# Shaping a nanobody against a bacterial nucleotidyltransferase

A phenylalanine sits at the end of a helix in this nucleotidyltransferase from Pseudomonadota, and the starting nanobody surrounds it with nonpolar side chains. Beyond it, the site turns polar, with acidic and basic residues along the helices. All structures and binding effects described here come from computation and have not been measured in a laboratory.

Target sequence: MSRDWTFYLEDIVESSTRVLDYTRGMTLDTFRNNDLVVDAVLRNLEVIGEAAKRLPKEARIAMPDIEWAKAAAFRDVIAHHYFGLNIGIVWDVVENKIPDIARSANALLKKVKSKNS

Starting nanobody: QVQLVESGGRLVQTGGSLRLSCAASGDTFSIILIGWFRQAPGKEREFVAAIDWRDGYTYYADSVAGRFTISRDNAKNTVALQMNSLKPEDTAIYYCAAAARISETRTEVYWGQGTQVTVSS

Predicted structure:
């Protein structure tokens, strides 16, 4: 097993957890009116996207419910947000994608760590 | 405040190439993204391409991916759009746009005046 891709999985777990923590209890309206939280979420989506590009096929197969090609493109959301092209695109990712990513990535990370200990 | 000045628009033949330039001035450290939009007569302004000011990551609309290349000249605070394999549907006024942070929590979009690109048959 490669140590390198475990680091990318850890990044995904950490950043997706941060997104959920930052947005806990929010609605689209409260989220879009809090530019500090929006900026923090966008930075973590960037990390998730870059890490997703680095996941090997074996890791992606172990998380079959996640559309990893779409996660790898999360950075594209940043341009759409800052230029006002799709209001709510970031919130759609937070609400409809991040919980599943966090759950699946965390489950795999625990499995990999228990196998190595 | 950010000021943007486009240049390079002209008439070219289908299949031809053209390079647009956008010079940024003013508070350029505040820029997050800078890029290009276009607007054909009677149509809404549409996104073309952008570049992340911090690390150079690029974004492209599907309609131009593979044909257009955005790049940054760090020494001159300029952004260029290299347009290859031009089609009549690329005919538009091309606008440079910058998303910039104006305070700790606010961003705004600044626009240039536009440069006309016309692609003939």
């Amino acid at each position: 097993m490669s140590r390198d891709w475990t680091f990318y999985l850890e990044d995904i777990v950490e950043s997706s957890t941060r997104v959920l923590d930052y947005t806990r209890g929010m609605t689209l309206d409260t989220f879009r009116n809090n530019d500090l939280v929006v900026d923090a979420v966008l930075r973590n989506l960037e990390v998730i996207g870059e890490a997703a590009k680095r996941l090997p096929k074996e890791a992606r197969i172990a998380m079959p419910d996640i559309e990893w090609a779409k996660a790898a493109a999360f950075r594209d959301v940043i341009a759409h947000h800052y230029f006002g092209l799709n209001i709510g695109i970031v919130w759609d990712v937070v609400e409809n994608k991040i919980p599943d990513i966090a759950r699946s990535a965390n489950a795999l990370l625990k499995k990999v760590k228990s196998k190595n200990s | 405040q950010v000021q943007l000045v486009e240049s390079g628009g002209r008439l070219v033949q289908t299949g031809g190439s053209l390079r647009l330039s956008c010079a940024a001035s003013g508070d350029t450290f505040s820029i997050i993204l800078i890029g290009w939009f276009r607007q054909a007569p009677g149509k809404e302004r549409e996104f073309v391409a952008a570049i992340d000011w911090r690390d150079g990551y690029t974004y492209y609309a599907d309609s131009v991916a593979g044909r257009f290349t955005i790049s940054r000249d760090n020494a001159k605070n300029t952004v260029a759009l290299q347009m290859n394999s031009l089609k009549p549907e690329d005919t538009a006024i091309y606008y440079c746009a910058a998303a910039a942070r104006i305070s700790e929590t606010r961003t705004e979009v600044y626009w240039g005046q536009g440069t006309q690109v016309t692609v003939s048959s």

Residues are numbered sequentially along each chain, not by an antibody scheme. Binder Leu33, Phe37, Phe47, Ala50, Ala99 and Val109 gather around that phenylalanine, target Phe83. Of the three binding loops, CDR1 meets target Tyr82, CDR2 engages Arg75, and CDR3 reaches Asp39. Every change is in the binder, and each variant is compared with the parent sequence, the best design up to that point.

## Y57F, Y59R and E104S

Together, Y57F, Y59R and E104S are predicted to weaken binding greatly. Both CDR2 tyrosines lie against target Arg75 in the parent sequence, while binder Glu104 only grazes target Asp39. The variant cannot be placed reliably, but Arg59 may bring unwelcome positive charge near Arg75.

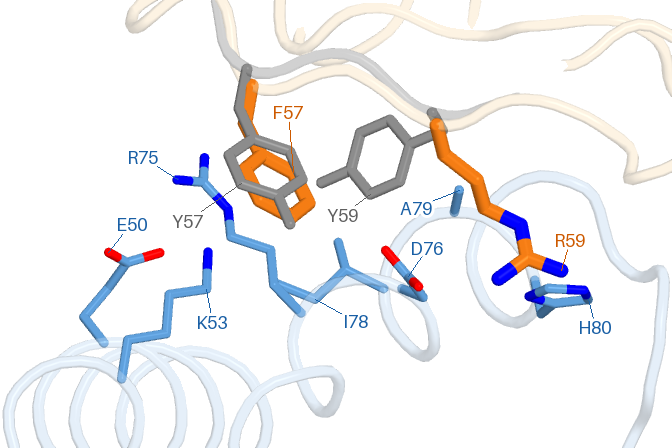
Y57F and Y59R, overlaid on the parent pose near target Arg75, Asp76 and Ala79, with old side chains gray, new ones orange and target residues blue. These views use one predicted model apiece and draw its polar contacts as dashes; the text follows the consensus of the predictions, so the two can differ.

## I32L, D55W and Y59D

Predicted affinity falls sharply with I32L, D55W and Y59D. Leucine reshapes the side chain touching target Tyr82, and tryptophan cannot replace the salt bridge from binder Asp55 to target Arg75. Aspartate at 59 might also repel target Asp76, though the new pose is too uncertain to tell.

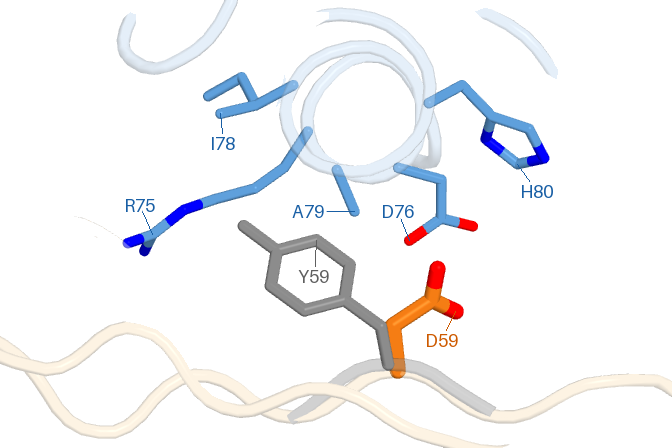
Y59D, overlaid on the parent pose beside target Arg75, Asp76 and Ala79.

## I32L, D55H and R101L

Combining I32L, D55H and R101L is computed to be unfavorable. No dependable pose emerges. Besides altering the contact with target Tyr82, the variant removes the charges that pair with target Arg75 and Asp39, a plausible source of the loss.

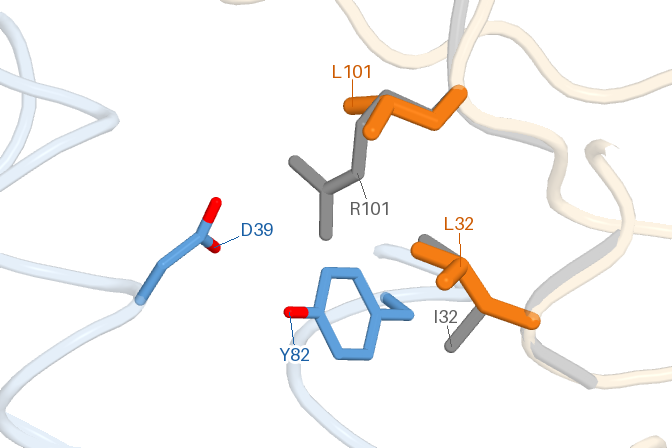
I32L and R101L, overlaid on the parent pose with target Tyr82 and Asp39.

## S30R, D52N and Y57I

The modelled interaction gets weaker with S30R, D52N and Y57I. Binder Ser30 has no lasting contact to lose, but Asp52 pairs with target Arg75 and Tyr57 rests against it. Giving up that charge and ring may outweigh any relief of repulsion from target Glu46, although the resulting pose is unresolved.

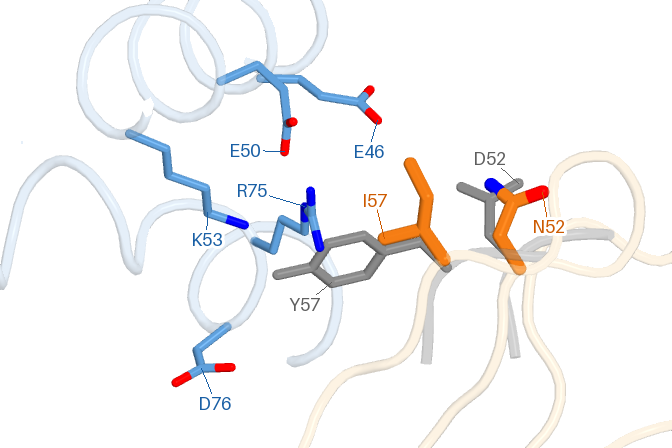
D52N and Y57I near target Glu46, Arg75 and Asp76.

## I34V and Y57R

I34V with Y57R is expected to reduce affinity. Position 34 stays marginal to target Phe83, while Arg57 trades tyrosine's contact with target Arg75 for a salt bridge to Glu46. Around Phe83, binder Ala97 gains contact as Phe47 and Ala50 lose it. A new salt bridge does not guarantee a better design.

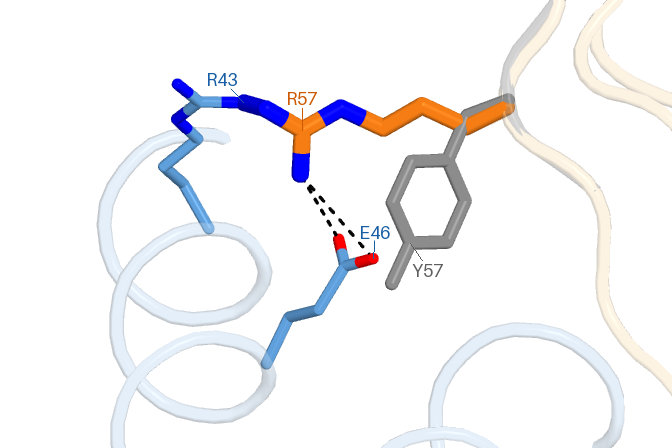
Y57R near target Arg43 and Glu46, with the old binder overlaid on the new pose.

## I34L, Y59Q and R101Y

Predicted affinity rises with I34L, Y59Q and R101Y, and this variant becomes the parent sequence. Leu34 still only brushes target Phe83. Gln59 keeps the contact with target Asp76 but lets go of Arg75 and Ala79. In CDR3, Tyr101 replaces the salt bridge to target Asp39 with hydrogen bonds to Asp39 and Arg43, which suits a hydroxyl able both to donate and to accept.

Elsewhere, binder Tyr57 gains a hydrogen bond to target Asp76, and binder Thr105 settles against target Leu36 and Asp39. Binder Phe47 and Ala50 loosen their hold on Phe83. The new polar contacts may explain the gain, but no single change can take the credit.

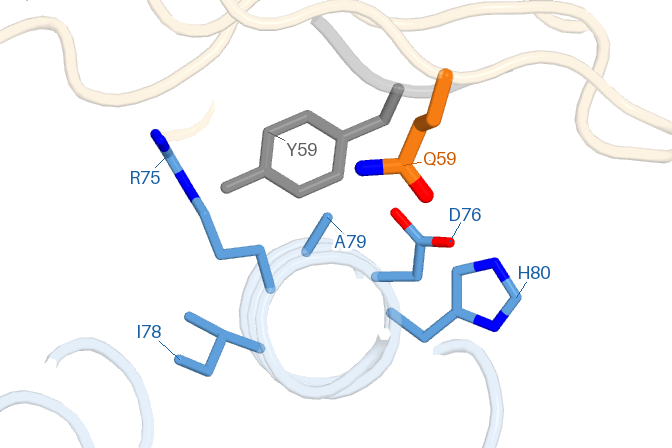
Y59Q beside target Arg75, Asp76 and Ala79.

## L34I, A50I and D52L

L34I, A50I and D52L prove strongly unfavorable in the computation. Ile34 loses its faint touch on target Phe83, while Ile50 reaches Ala79 and Phe83. Leu52, however, cannot keep the salt bridge to target Arg75. Contacts from binder Thr105 to target Asp39 and binder Arg106 to target Asp35 also disappear. The added nonpolar contact apparently fails to cover these losses.

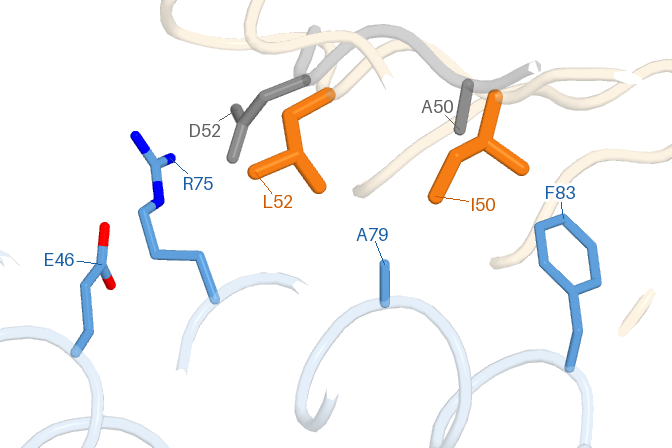
A50I and D52L among target Glu46, Arg75, Ala79 and Phe83.

## R54K and T105Y

The pair R54K and T105Y is predicted to strengthen binding, and both changes are carried forward. Binder Arg54 bridges to target Glu46 but also sits near the positive Arg43 and Arg75, whereas Lys54 makes no persistent contact. Tyr105 meets the same target residues as threonine: Asp35, Leu36 and Asp39.

The ring may cover that patch more fully, or the withdrawal of position 54 may ease repulsion. The gain comes even though binder Asp55 now lies near the like-charged target Glu46.

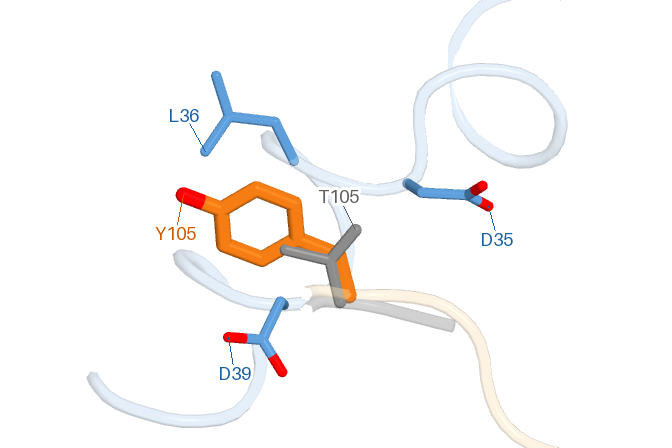
T105Y against target Asp35, Leu36 and Asp39.

## L33Q, D55G and Y57R

With L33Q, D55G and Y57R, the modelled interaction gets much weaker. Binder Leu33 nestles among target Ala79, Tyr82 and Phe83, probably a poor setting for a polar amide. The other changes remove side chains that hold target Arg75 and Asp76. Without a trustworthy pose, these costs cannot be separated.

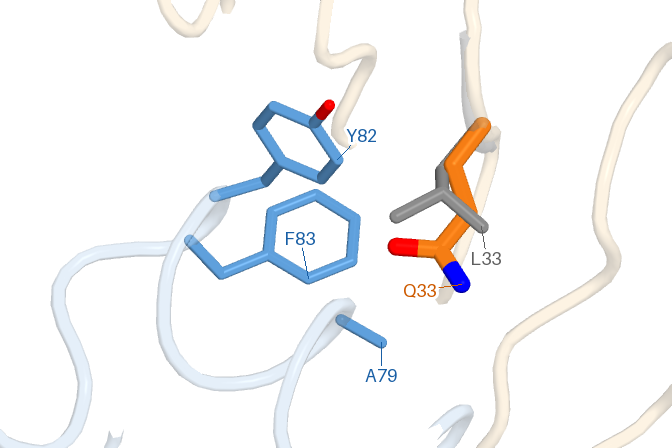
L33Q, overlaid on the parent pose at target Ala79, Tyr82 and Phe83.

## Y57R, Q59Y and Y105T

Y57R, Q59Y and Y105T are expected to reduce affinity substantially. Positions 59 and 105, which touch target Asp76 and the Leu36 patch respectively, return to their starting residues. Position 57 gives up the hydroxyl that bonds to Asp76. Where the new side chains settle is unclear.

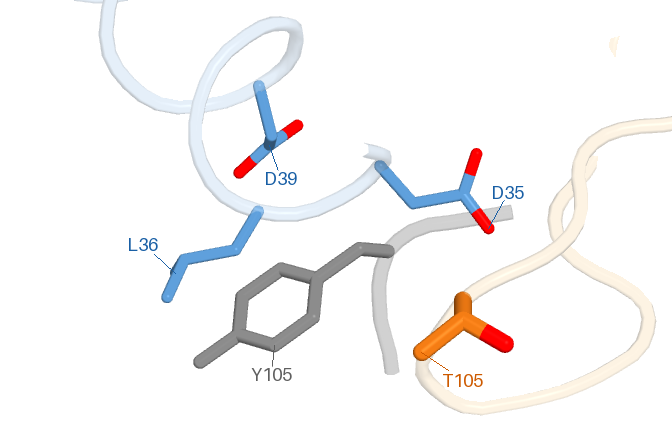
Y105T, overlaid on the parent pose by target Asp35, Leu36 and Asp39.

## Y57I, Q59Y and Y105D

Predicted affinity falls steeply for Y57I, Q59Y and Y105D. Both binder residues touching target Asp76 change again, and an acid replaces the ring lying against target Asp35 and Asp39. Repulsion there is plausible, though the model finds no convincing arrangement.

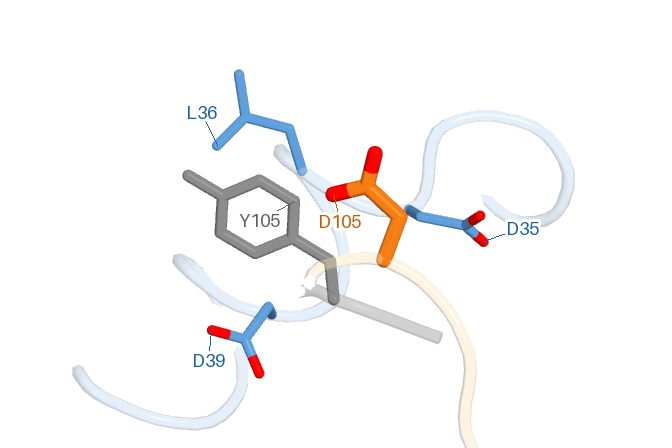
Y105D, overlaid on the parent pose near target Asp35, Leu36 and Asp39.

## G35Y, A99L and R106H

Introducing G35Y, A99L and R106H is computed to be highly unfavorable. Binder Gly35 skims target Phe83, and Ala99 fits against Tyr82 and Phe83, so larger residues may crowd those rings. Histidine, usually neutral, is also a poor substitute in the salt bridge to target Asp35. The binder's position is left uncertain.

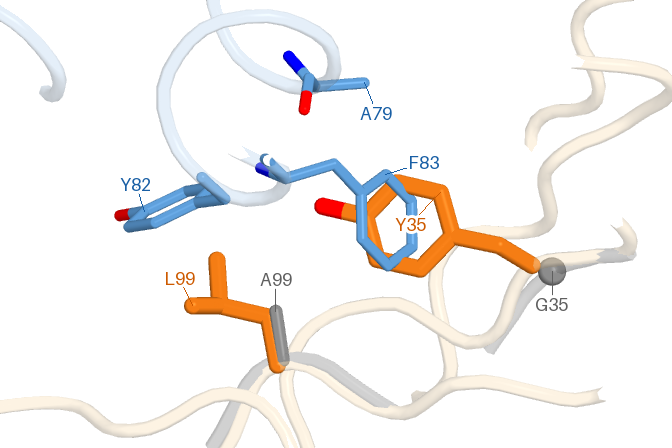
G35Y and A99L, overlaid on the parent pose around target Ala79, Tyr82 and Phe83.

## Y57V, A97L and A99H

Y57V, A97L and A99H are predicted to weaken binding considerably. Valine cannot hydrogen-bond to target Asp76, and the other changes enlarge alanines next to target Phe83. Crowding is again a reasonable guess, with no reliable structure to confirm it.

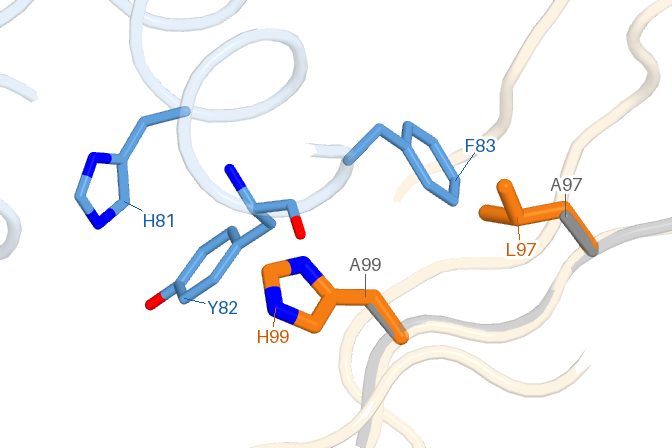
A97L and A99H, overlaid on the parent pose by target His81, Tyr82 and Phe83.

## Y101A and Y105H

The modelled interaction becomes far weaker with Y101A and Y105H. Ala101 drops out of the interface, forfeiting the hydrogen bond to target Asp39. His105 keeps its contacts with target Asp35, Leu36 and Asp39 and adds its own hydrogen bond to Asp39. That bond seems not to make up for the tyrosines.

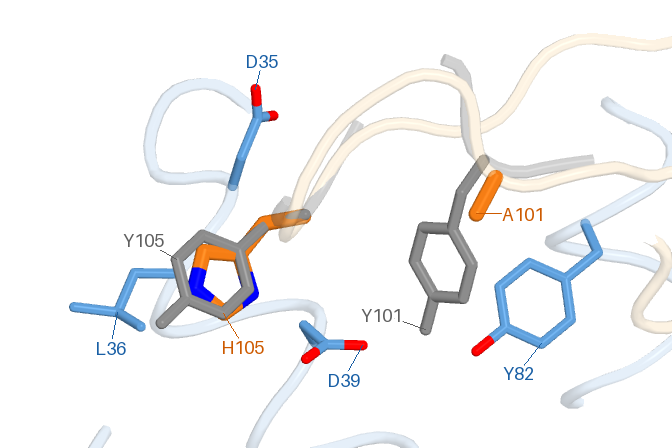
Y101A and Y105H with target Asp35, Leu36, Asp39 and Tyr82.

## D55N and Y105W

D55N plus Y105W is expected to reduce affinity markedly, and the pose becomes doubtful. Asparagine keeps aspartate's shape but lacks the charge that pairs with target Arg75. Tryptophan may also be too bulky for the patch around target Leu36.

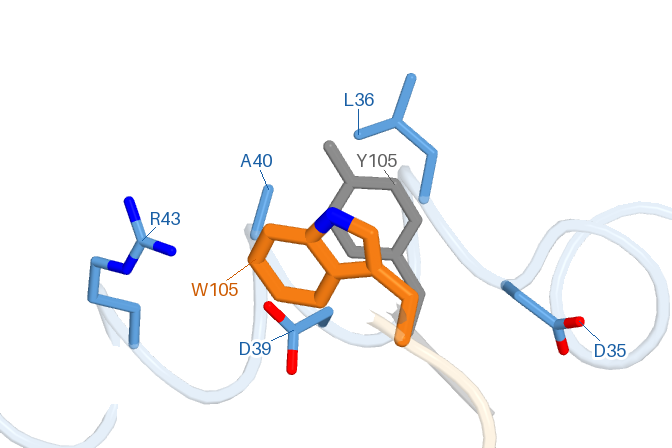
Y105W, overlaid on the parent pose near target Asp35, Leu36, Asp39 and Arg43.

## A50I and Q59L

For A50I and Q59L, predicted affinity falls a long way. Isoleucine adds bulk where binder Ala50 lightly meets target Phe83, and leucine replaces a polar neighbor of target Asp76 with a nonpolar one. Either could be costly, but the variant has no credible placement to examine.

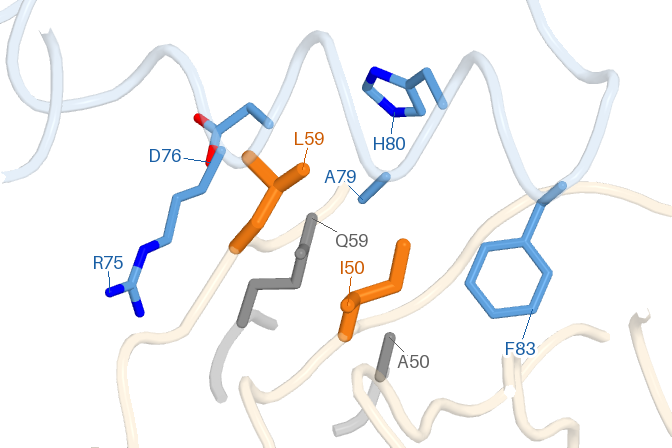
A50I and Q59L near target Asp76, Ala79 and Phe83.

## L33G, Q59K and Y105F

L33G, Q59K and Y105F are predicted to weaken binding severely. Glycine removes the side chain against target Ala79, Tyr82 and Phe83, and phenylalanine drops a hydroxyl near target Asp35 and Asp39. Lys59 could be drawn to target Asp76 or repelled by Arg75, and the uncertain pose does not reveal which.

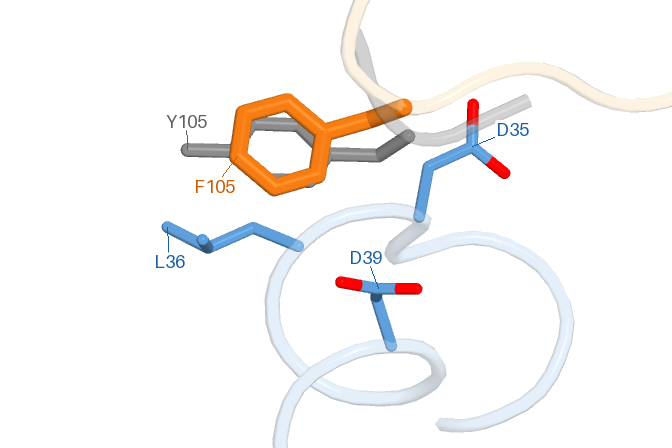
Y105F, overlaid on the parent pose beside target Asp35, Leu36 and Asp39.

## The resulting design

The best design carries I34L, R54K, Y59Q, R101Y and T105Y. Its predicted affinity is far higher than that of the starting nanobody, and its interface is modelled with moderate confidence.

Final nanobody: QVQLVESGGRLVQTGGSLRLSCAASGDTFSIILLGWFRQAPGKEREFVAAIDWKDGYTQYADSVAGRFTISRDNAKNTVALQMNSLKPEDTAIYYCAAAAYISEYRTEVYWGQGTQVTVSS

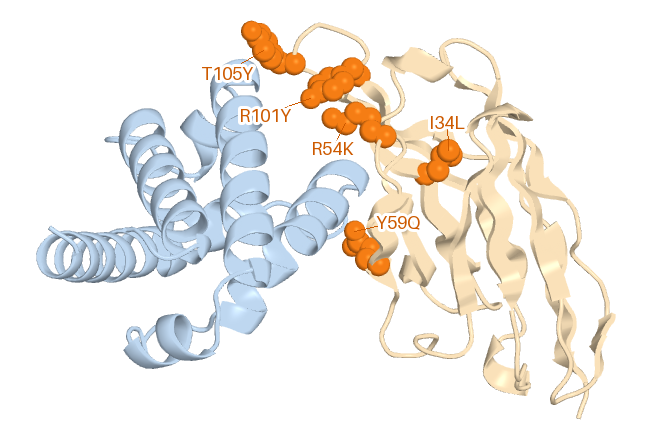
The whole final complex, with the target pale blue, the binder pale orange and side chains that differ from the start as orange spheres.

## What this target asks of a binder

The predictions favor a close nonpolar fit around target Tyr82, Phe83 and Leu85, supplied by binder Ile32, Leu33, Phe37, Phe47, Ala99 and Val109, with help from Thr107. Small residues are preferred at binder positions 35, 50, 97 and 99.

At target Arg75 and Asp76, they favor acids at binder positions 52 and 55, a tyrosine at 57 for its ring and hydroxyl, and a neutral, polar glutamine at 59. Along target Asp35, Leu36 and Asp39, they favor binder Tyr101 as a hydrogen-bond partner, Tyr105 as a covering ring and Arg106 for a salt bridge.

Every variant combines changes, so these preferences are inferences. On that evidence, avoid crowding target Phe83, replacing binder Leu33 with a tiny or polar residue, neutralizing the CDR2 acids, or giving up the tyrosines at 57, 101 and 105.